Nanobody variants against an RNase H-like domain protein

The target is a reverse transcriptase RNase H-like domain-containing protein, or possibly one domain of it. The binder, a nanobody, meets it on a helical surface that mixes hydrophobic, polar and charged side chains.

Target sequence: MNKTCILRTDASNDGIGAVLMQEHDGKPYPVSYGSKKLTAAERNYSTVEKECLAIVWGVKKFELYQQGVPFVLQTDHHPLNYLNSAKFVNTCVMRWAMYLQNFNMRLEYIKGSQNVGADNMSRVV

Starting nanobody: QLQLVESGGGLVQAGGSMRLSCAASRNIDDYEMGWHRQAPGKQRELVAKIINRKTLYADSVKGRFTISRDNTKNTVYLQMNSLKVEDTAVYYCAAAGIFSDEEYWGQGTQVTVSS

Here is the predicted structure of the unmutated complex.
């Protein structure tokens, strides 16, 4: 596959969503979707922690199709600042950061209006 | 429940090598696997941990110990080289859920390094 793979993620109070996309002629098209209902414990996470969980879960959901292949992670928040400081917060978030180090990804910010697919998937749980 | 059973411990002379194994009762793909150790009268301390291919080591064992995993056998290993008397401890295998708050521990295996 010679086309750029893009992963979009988002979180809501009740769930997390992910959309795997592929770029054709500079325009992204969805190729697969995922959603997960938050557990009782996960619902108590902060907003930024839920956004980080969405990234980690989304990467896990599509890992079989993206191992060893560069991809772009797109979010409408910047949760990697929190993940980069995770060594000072708790072991769970440090574990997420270490898991993500196994992948070749580049983070891009996108506007919420461009992230409707992932947002919708986070709410249909 | 995830059950963890350590093996491979015993007596070894300083400068020697030893390999520990940790057999899990089911798939470990979604877990951070690790080795901790506890010397008599001391607190349990991290030795090494692994998630997929990424590893982290305590400073005291870097360059001497290697953690690895065999996905087909649900087993994690700790290769210990250039052993020192200070490495004498009970070694514990641990599993922590990457995507959950699960935590599991083995019963431990004794490693004794003699001078």
């Amino acid at each position: 596959m010679n086309k750029t793979c893009i992963l979009r993620t988002d979180a809501s109070n009740d769930g997390i969503g992910a959309v795997l996309m592929q770029e054709h002629d500079g325009k992204p098209y969805p190729v697969s979707y995922g959603s997960k209902k938050l557990t009782a414990a996960e619902r108590n996470y902060s907003t930024v922690e839920k956004e980080c969980l969405a990234i980690v879960w989304g990467v896990k959901k599509f890992e079989l199709y993206q191992q060893g292949v560069p991809f772009v992670l797109q979010t409408d928040h910047h949760p990697l600042n929190y993940l980069n400081s995770a060594k000072f917060v708790n072991t769970c978030v440090m574990r997420w950061a270490m898991y993500l180090q196994n992948f070749n990804m580049r983070l891009e910010y996108i506007k919420g209006s461009q992230n409707v697919g992932a947002d919708n998937m986070s709410r249909v749980v | 429940q995830l059950q963890l059973v350590e093996s491979g411990g015993g007596l070894v002379q300083a400068g020697g090598s030893m390999r520990l194994s940790c057999a899990a009762s089911r798939n470990i793909d979604d877990y951070e696997m690790g080795w901790h150790r506890q010397a008599p009268g001391k607190q349990r301390e991290l030795v090494a941990k692994i998630i997929n291919r990424k590893t982290l080591y305590a400073d005291s064992v870097k360059g001497r110990f290697t953690i690895s995993r065999d996905n087909t056998k649900n087993t994690v290993y700790l290769q210990m080289n250039s052993l020192k008397v200070e490495d004498t401890a009970v070694y514990y295998c641990a599993a922590a859920g990457i995507f959950s708050d699960e935590e599991y521990w083995g019963q431990g295996t004794q490693v004794t390094v003699s001078s």

Initially, CDR2 lies against the target between R95 and N102, CDR3 reaches target V56, K60, R95, W96 and Y99, and CDR1 offers acids to target K60 and R95. All structures and binding effects here are computed estimates, not measurements. Each variant is made from, and compared with, the best design so far, called the parent. Mutations are always in the nanobody.

1. I51P and N52M alter CDR2, where I51 rests on target R95, M98 and Y99, and both residues contact target N102. The pair greatly weakens predicted affinity, and no reliable pose emerges. Proline may disrupt the backbone hydrogen bond between I51 and target N102, though either mutation could be responsible.

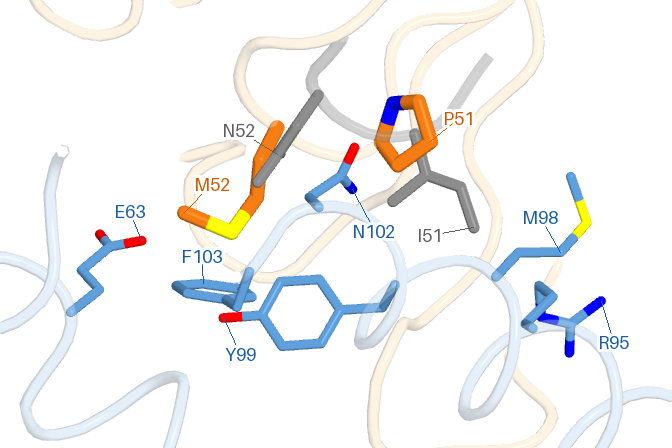
I51P and N52M, old side chains gray and new ones orange, with target R95, M98, Y99 and N102 in blue. These views use one predicted model apiece and draw its polar contacts as dashes; the description keeps to bonds found in a majority of the models.

2. A96K and I98Y enlarge two CDR3 residues that touch target R95, with I98 also contacting target W96 and Y99. Modelled binding is far weaker than the parent's, and the pose is uncertain. Lysine may be repelled by target R95, or the added bulk may crowd the loop.

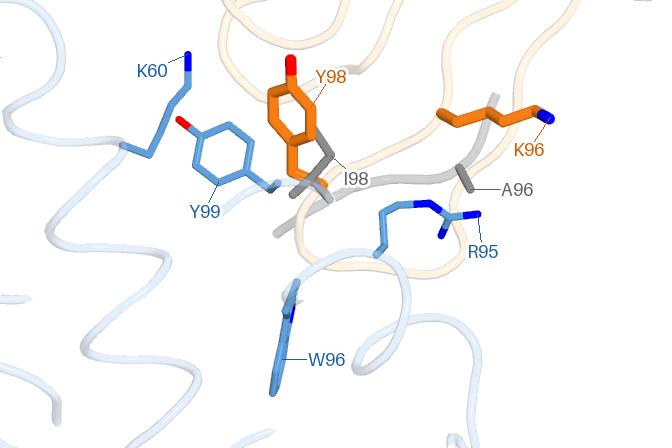
A96K and I98Y beside target K60, R95, W96 and Y99.

3. I51L reshapes the side chain on target R95, M98 and Y99, while L56S shrinks one that grazes target M98. The predicted outcome is a large loss. There is no dependable pose to inspect, but both mutations might loosen the hydrophobic cover over that methionine.

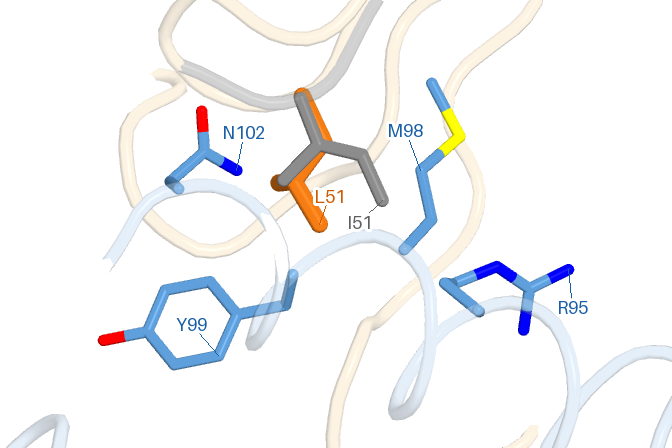
I51L, overlaid on the parent's pose, near target R95, M98 and Y99.

4. I51L now accompanies F99V, which removes a CDR3 ring lying against target V56, K60 and Y99. With both in place, the target is expected to be engaged far worse than by the parent. The new contacts are unresolved, but valine is probably too short to replace the ring.

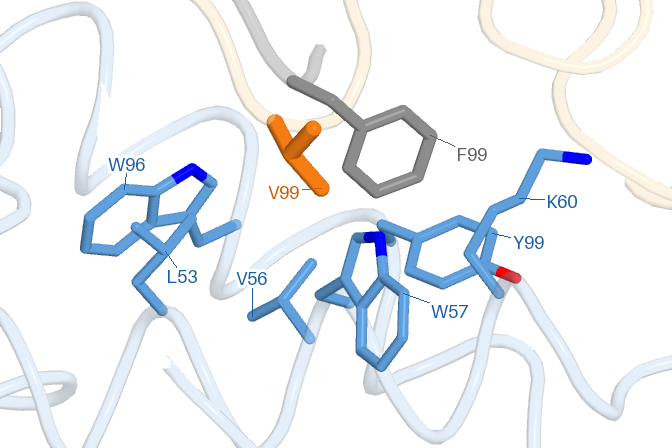
F99V among target L53, V56, W57, K60 and Y99.

5. I51W and K54V replace two residues that each touch target M98 and form a backbone hydrogen bond with target N102. They sharply weaken predicted affinity and leave no credible pose. Tryptophan may not fit, and valine lacks the lysine's reach toward target Q101.

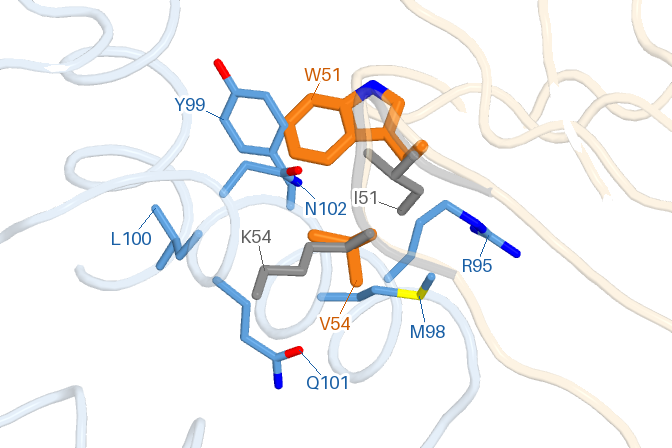
I51W and K54V, overlaid on the parent's pose, near target M98, Q101 and N102.

6. K49I and A96T change residues resting on target M98 and R95, respectively. Computed binding is stronger than the parent's, and both mutations carry forward. Each keeps its partner, although binder K54 loses contact with target M98. Uncharged isoleucine plausibly suits methionine better than lysine does, but threonine may contribute too.

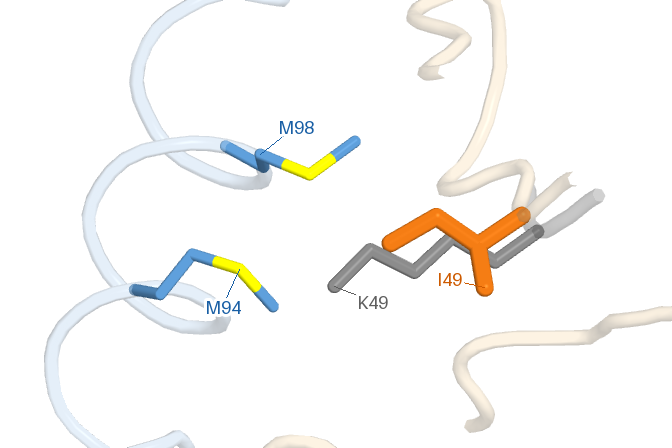
K49I beside target M94 and M98.

7. G97P replaces a CDR3 glycine that skims target R95, and I98L alters its neighbour, which contacts target R95, W96 and Y99. The predicted outcome is an improvement, making this the parent. P97 forms a backbone hydrogen bond with target R95, while L98 trades packing there for target V56 and K60. Binder F99 shifts from target Y99 to L53, binder N52 and K54 gain packing, and binder E32 loses its salt bridge. Proline may stiffen the loop while leucine improves its fit.

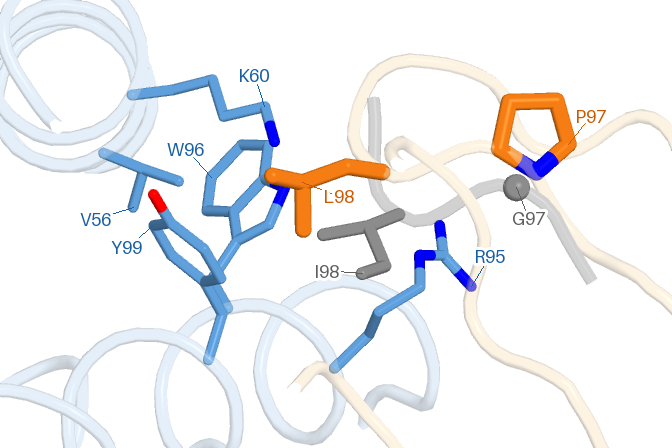
G97P and I98L with target V56, K60, R95, W96 and Y99.

8. L98Y replaces the leucine on target V56, K60 and Y99, and D101Y removes a CDR3 acid paired with target R95. With these in place, modelled engagement is far worse, and the complex has no convincing arrangement. Crowding and the lost charge pair are both plausible causes.

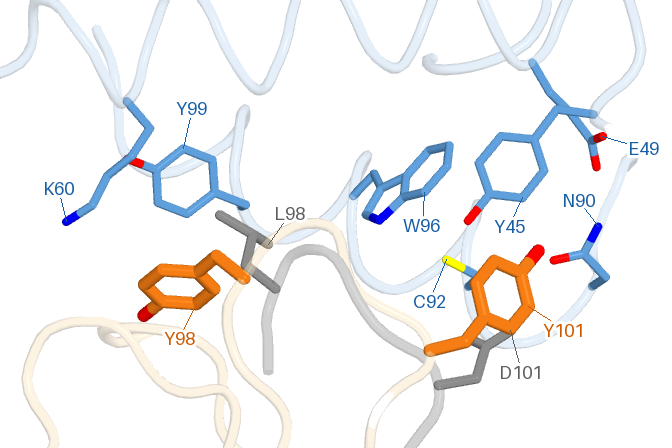
L98Y and D101Y near target Y45, K60, C92, W96 and Y99.

9. I51Y and L98Q replace two aliphatic side chains that share target Y99 as a partner. Predicted affinity falls steeply, and no trustworthy pose results. A bulky ring and a polar amide may be poor substitutes for compact hydrophobic packing.

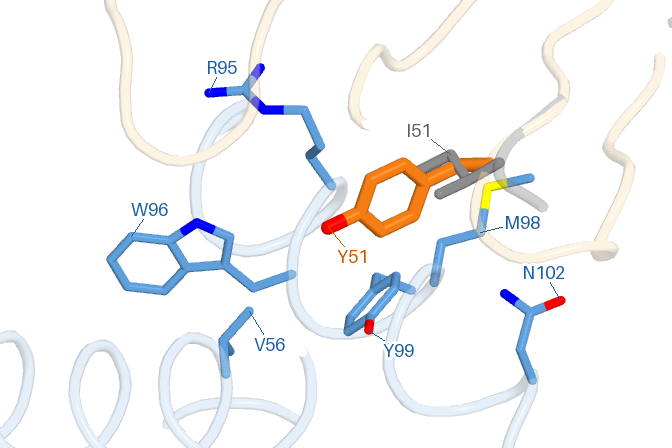
I51Y, overlaid on the parent's pose, near target R95, M98 and Y99.

10. D29T removes a CDR1 acid close to the like-charged target E63, and I50P changes a CDR2 residue that brushes target M98. Binding is predicted to be far weaker than the parent's, with the pose left in doubt. Proline might distort the backbone leading into I51, but its effect is not isolated.

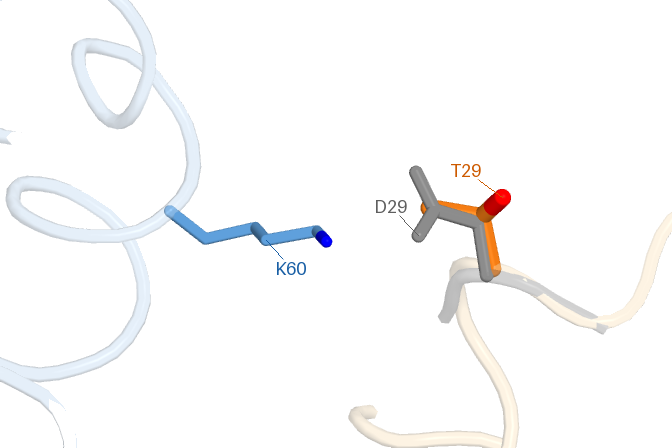
D29T, overlaid on the parent's pose, beside target K60.

11. D29N neutralizes the same acid, and T55V alters a CDR2 residue at the fringe of target M98. The computed outcome is essentially no change, so the parent stays. N29 gains a backbone hydrogen bond with target K60, and V55 remains peripheral. Repulsion from target E63 may cost little.

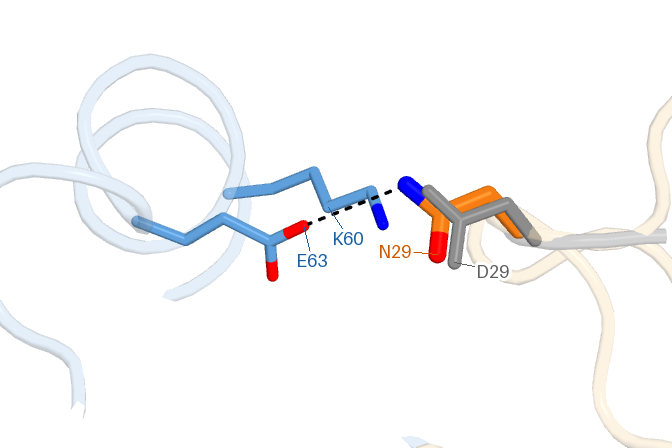
D29N beside target K60 and E63.

12. E32W and D101Q remove two acids at target R95, the first packed against it and the second in a salt bridge. With both in place, predicted engagement is far worse. W32 touches target R95, W96 and Y99, and Q101 reaches target Y45 and C92. Target R95 pairs with binder E103 instead but loses contacts with binder I51 and P97, suggesting that the disturbance outweighs the new packing.

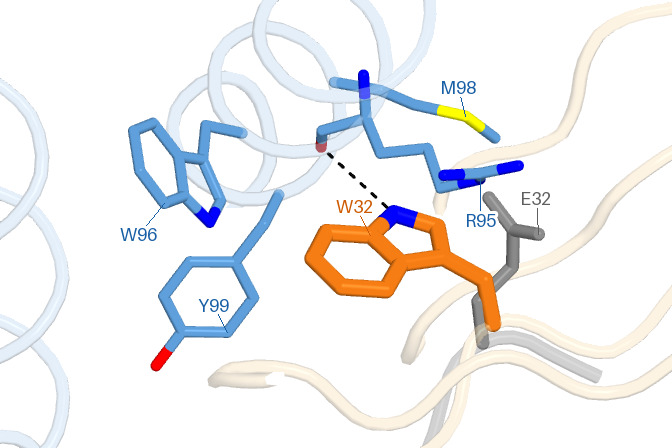
E32W with target R95, W96, M98 and Y99.

13. K54R changes the lysine contacting target M98, Q101 and N102, and T55L enlarges its peripheral neighbour. The pair weakens modelled affinity. R54 keeps the backbone hydrogen bond and trades packing on target M98 for N102, while L55 stays marginal. These small shifts do not clearly explain the loss.

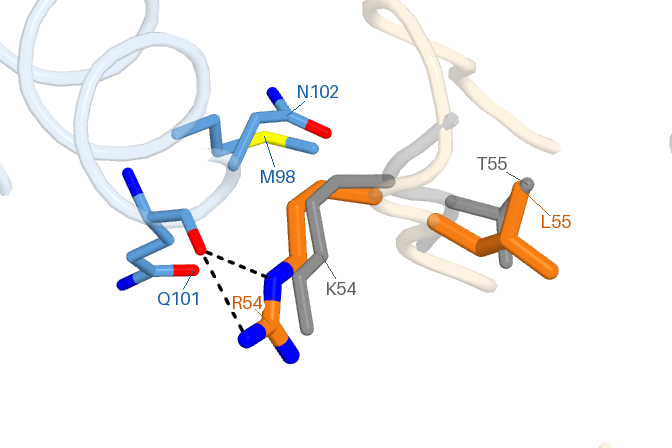
K54R and T55L beside target M98, Q101 and N102.

14. D30Y replaces the CDR1 acid paired with target K60, and S100Y changes a CDR3 residue with a backbone hydrogen bond to target R95. Expected binding is far weaker than the parent's. Y100 keeps that bond, and Y30 touches target K60 and hydrogen-bonds to target E63. These contacts probably cannot repay the lost salt bridge, and binder L98 also slips off target K60.

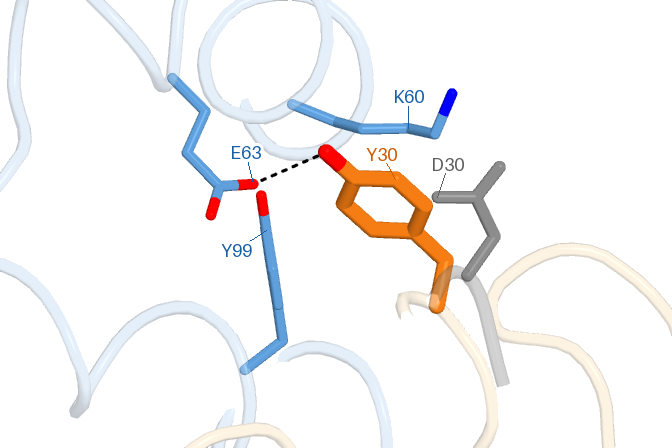
D30Y with target K60, E63 and Y99.

15. I51L and L98I swap isomers at the two aliphatic positions touching target Y99. The predicted outcome is a large loss. L51 keeps the same partners, whereas I98 no longer reaches target V56 and K60. Branching seems to matter even at equal size, though the two effects cannot be separated.

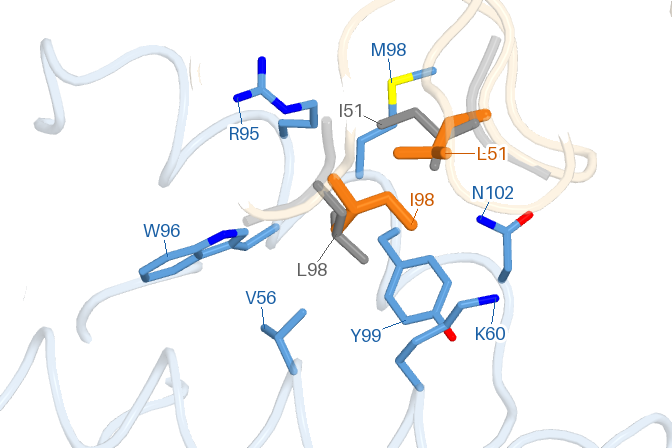
I51L and L98I among target V56, K60, M98 and Y99.

16. K54L removes the charge beside target M98, Q101 and N102, and L98I again alters the leucine on target V56 and K60. With this pair, the target is engaged far worse in the prediction, and no pose is reliable. Losing the lysine may compound a poorer CDR3 fit.

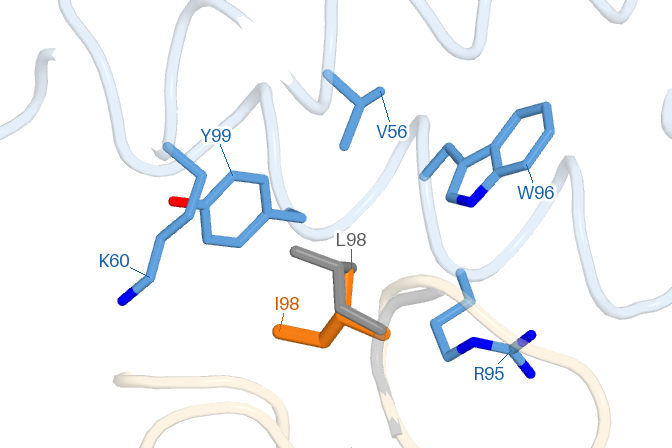
L98I near target V56, K60, W96 and Y99.

17. N52R lengthens a residue lying on target Y99 and N102, and T55D puts an acid at the edge of target M98. The pair improves predicted affinity and carries forward. R52 keeps both partners and adds a salt bridge to target E63, while D55 remains peripheral. Binder L98 gains a backbone hydrogen bond with target R95. The new bonds plausibly outweigh the arginine's proximity to target K60 and some packing lost by binder I51, K54 and L98.

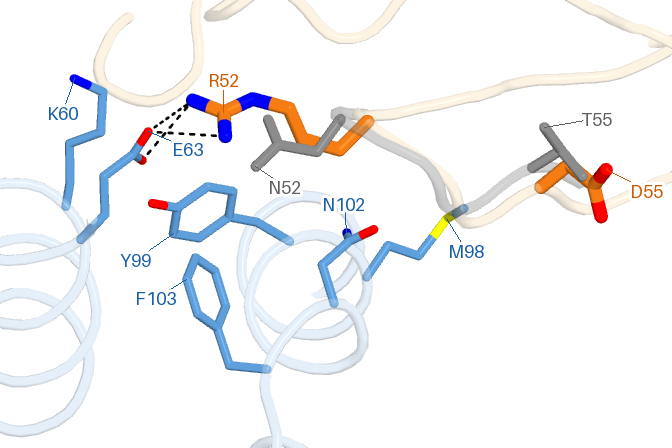
N52R and T55D with target K60, E63, M98, Y99 and N102.

18. I49F enlarges the residue on target M98, and R52Y replaces the arginine paired with target E63. Computed binding is far weaker than the parent's. F49 still touches target M98, and Y52 packs broadly and hydrogen-bonds to target E63 and Q67. The salt bridge may be worth more than these contacts, or phenylalanine may fit poorly.

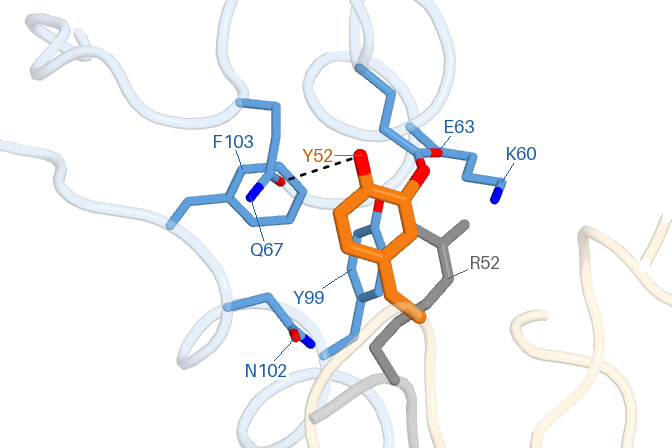
R52Y among target E63, Q67, Y99, N102 and F103.

The best design is variant 17, which carries K49I, N52R, T55D, A96T, G97P and I98L. It is predicted to bind far better than the start, with a confidently modelled interface.

Final nanobody: QLQLVESGGGLVQAGGSMRLSCAASRNIDDYEMGWHRQAPGKQRELVAIIIRRKDLYADSVKGRFTISRDNTKNTVYLQMNSLKVEDTAVYYCAATPLFSDEEYWGQGTQVTVSS

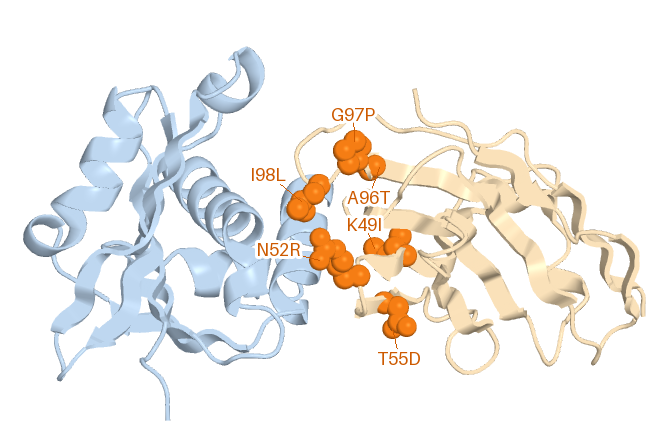
The final complex, target pale blue and binder pale orange, with side chains that differ from the start as orange spheres.

The predictions favor closely fitted hydrophobic side chains at the centre of this site: binder I49 and I51 on target M98, binder L98 on target V56 and Y99, and the ring of binder F99 against target L53, V56, W57 and K60. Around these they favor complementary charges, with binder D30, R52 and D101 facing target K60, E63 and R95, respectively. Binder E32 and T96 also flank target R95. Backbone hydrogen bonds tie binder I51, R53 and K54 to target N102, and CDR3, including P97, to target R95 and W96.

Because the mutations come in pairs, advice on single positions is tentative. The predictions disfavor replacing binder I51, K54 or L98, putting proline into CDR2, and exchanging salt-bridging residues for aromatic ones, even when the larger side chain touches more of the target.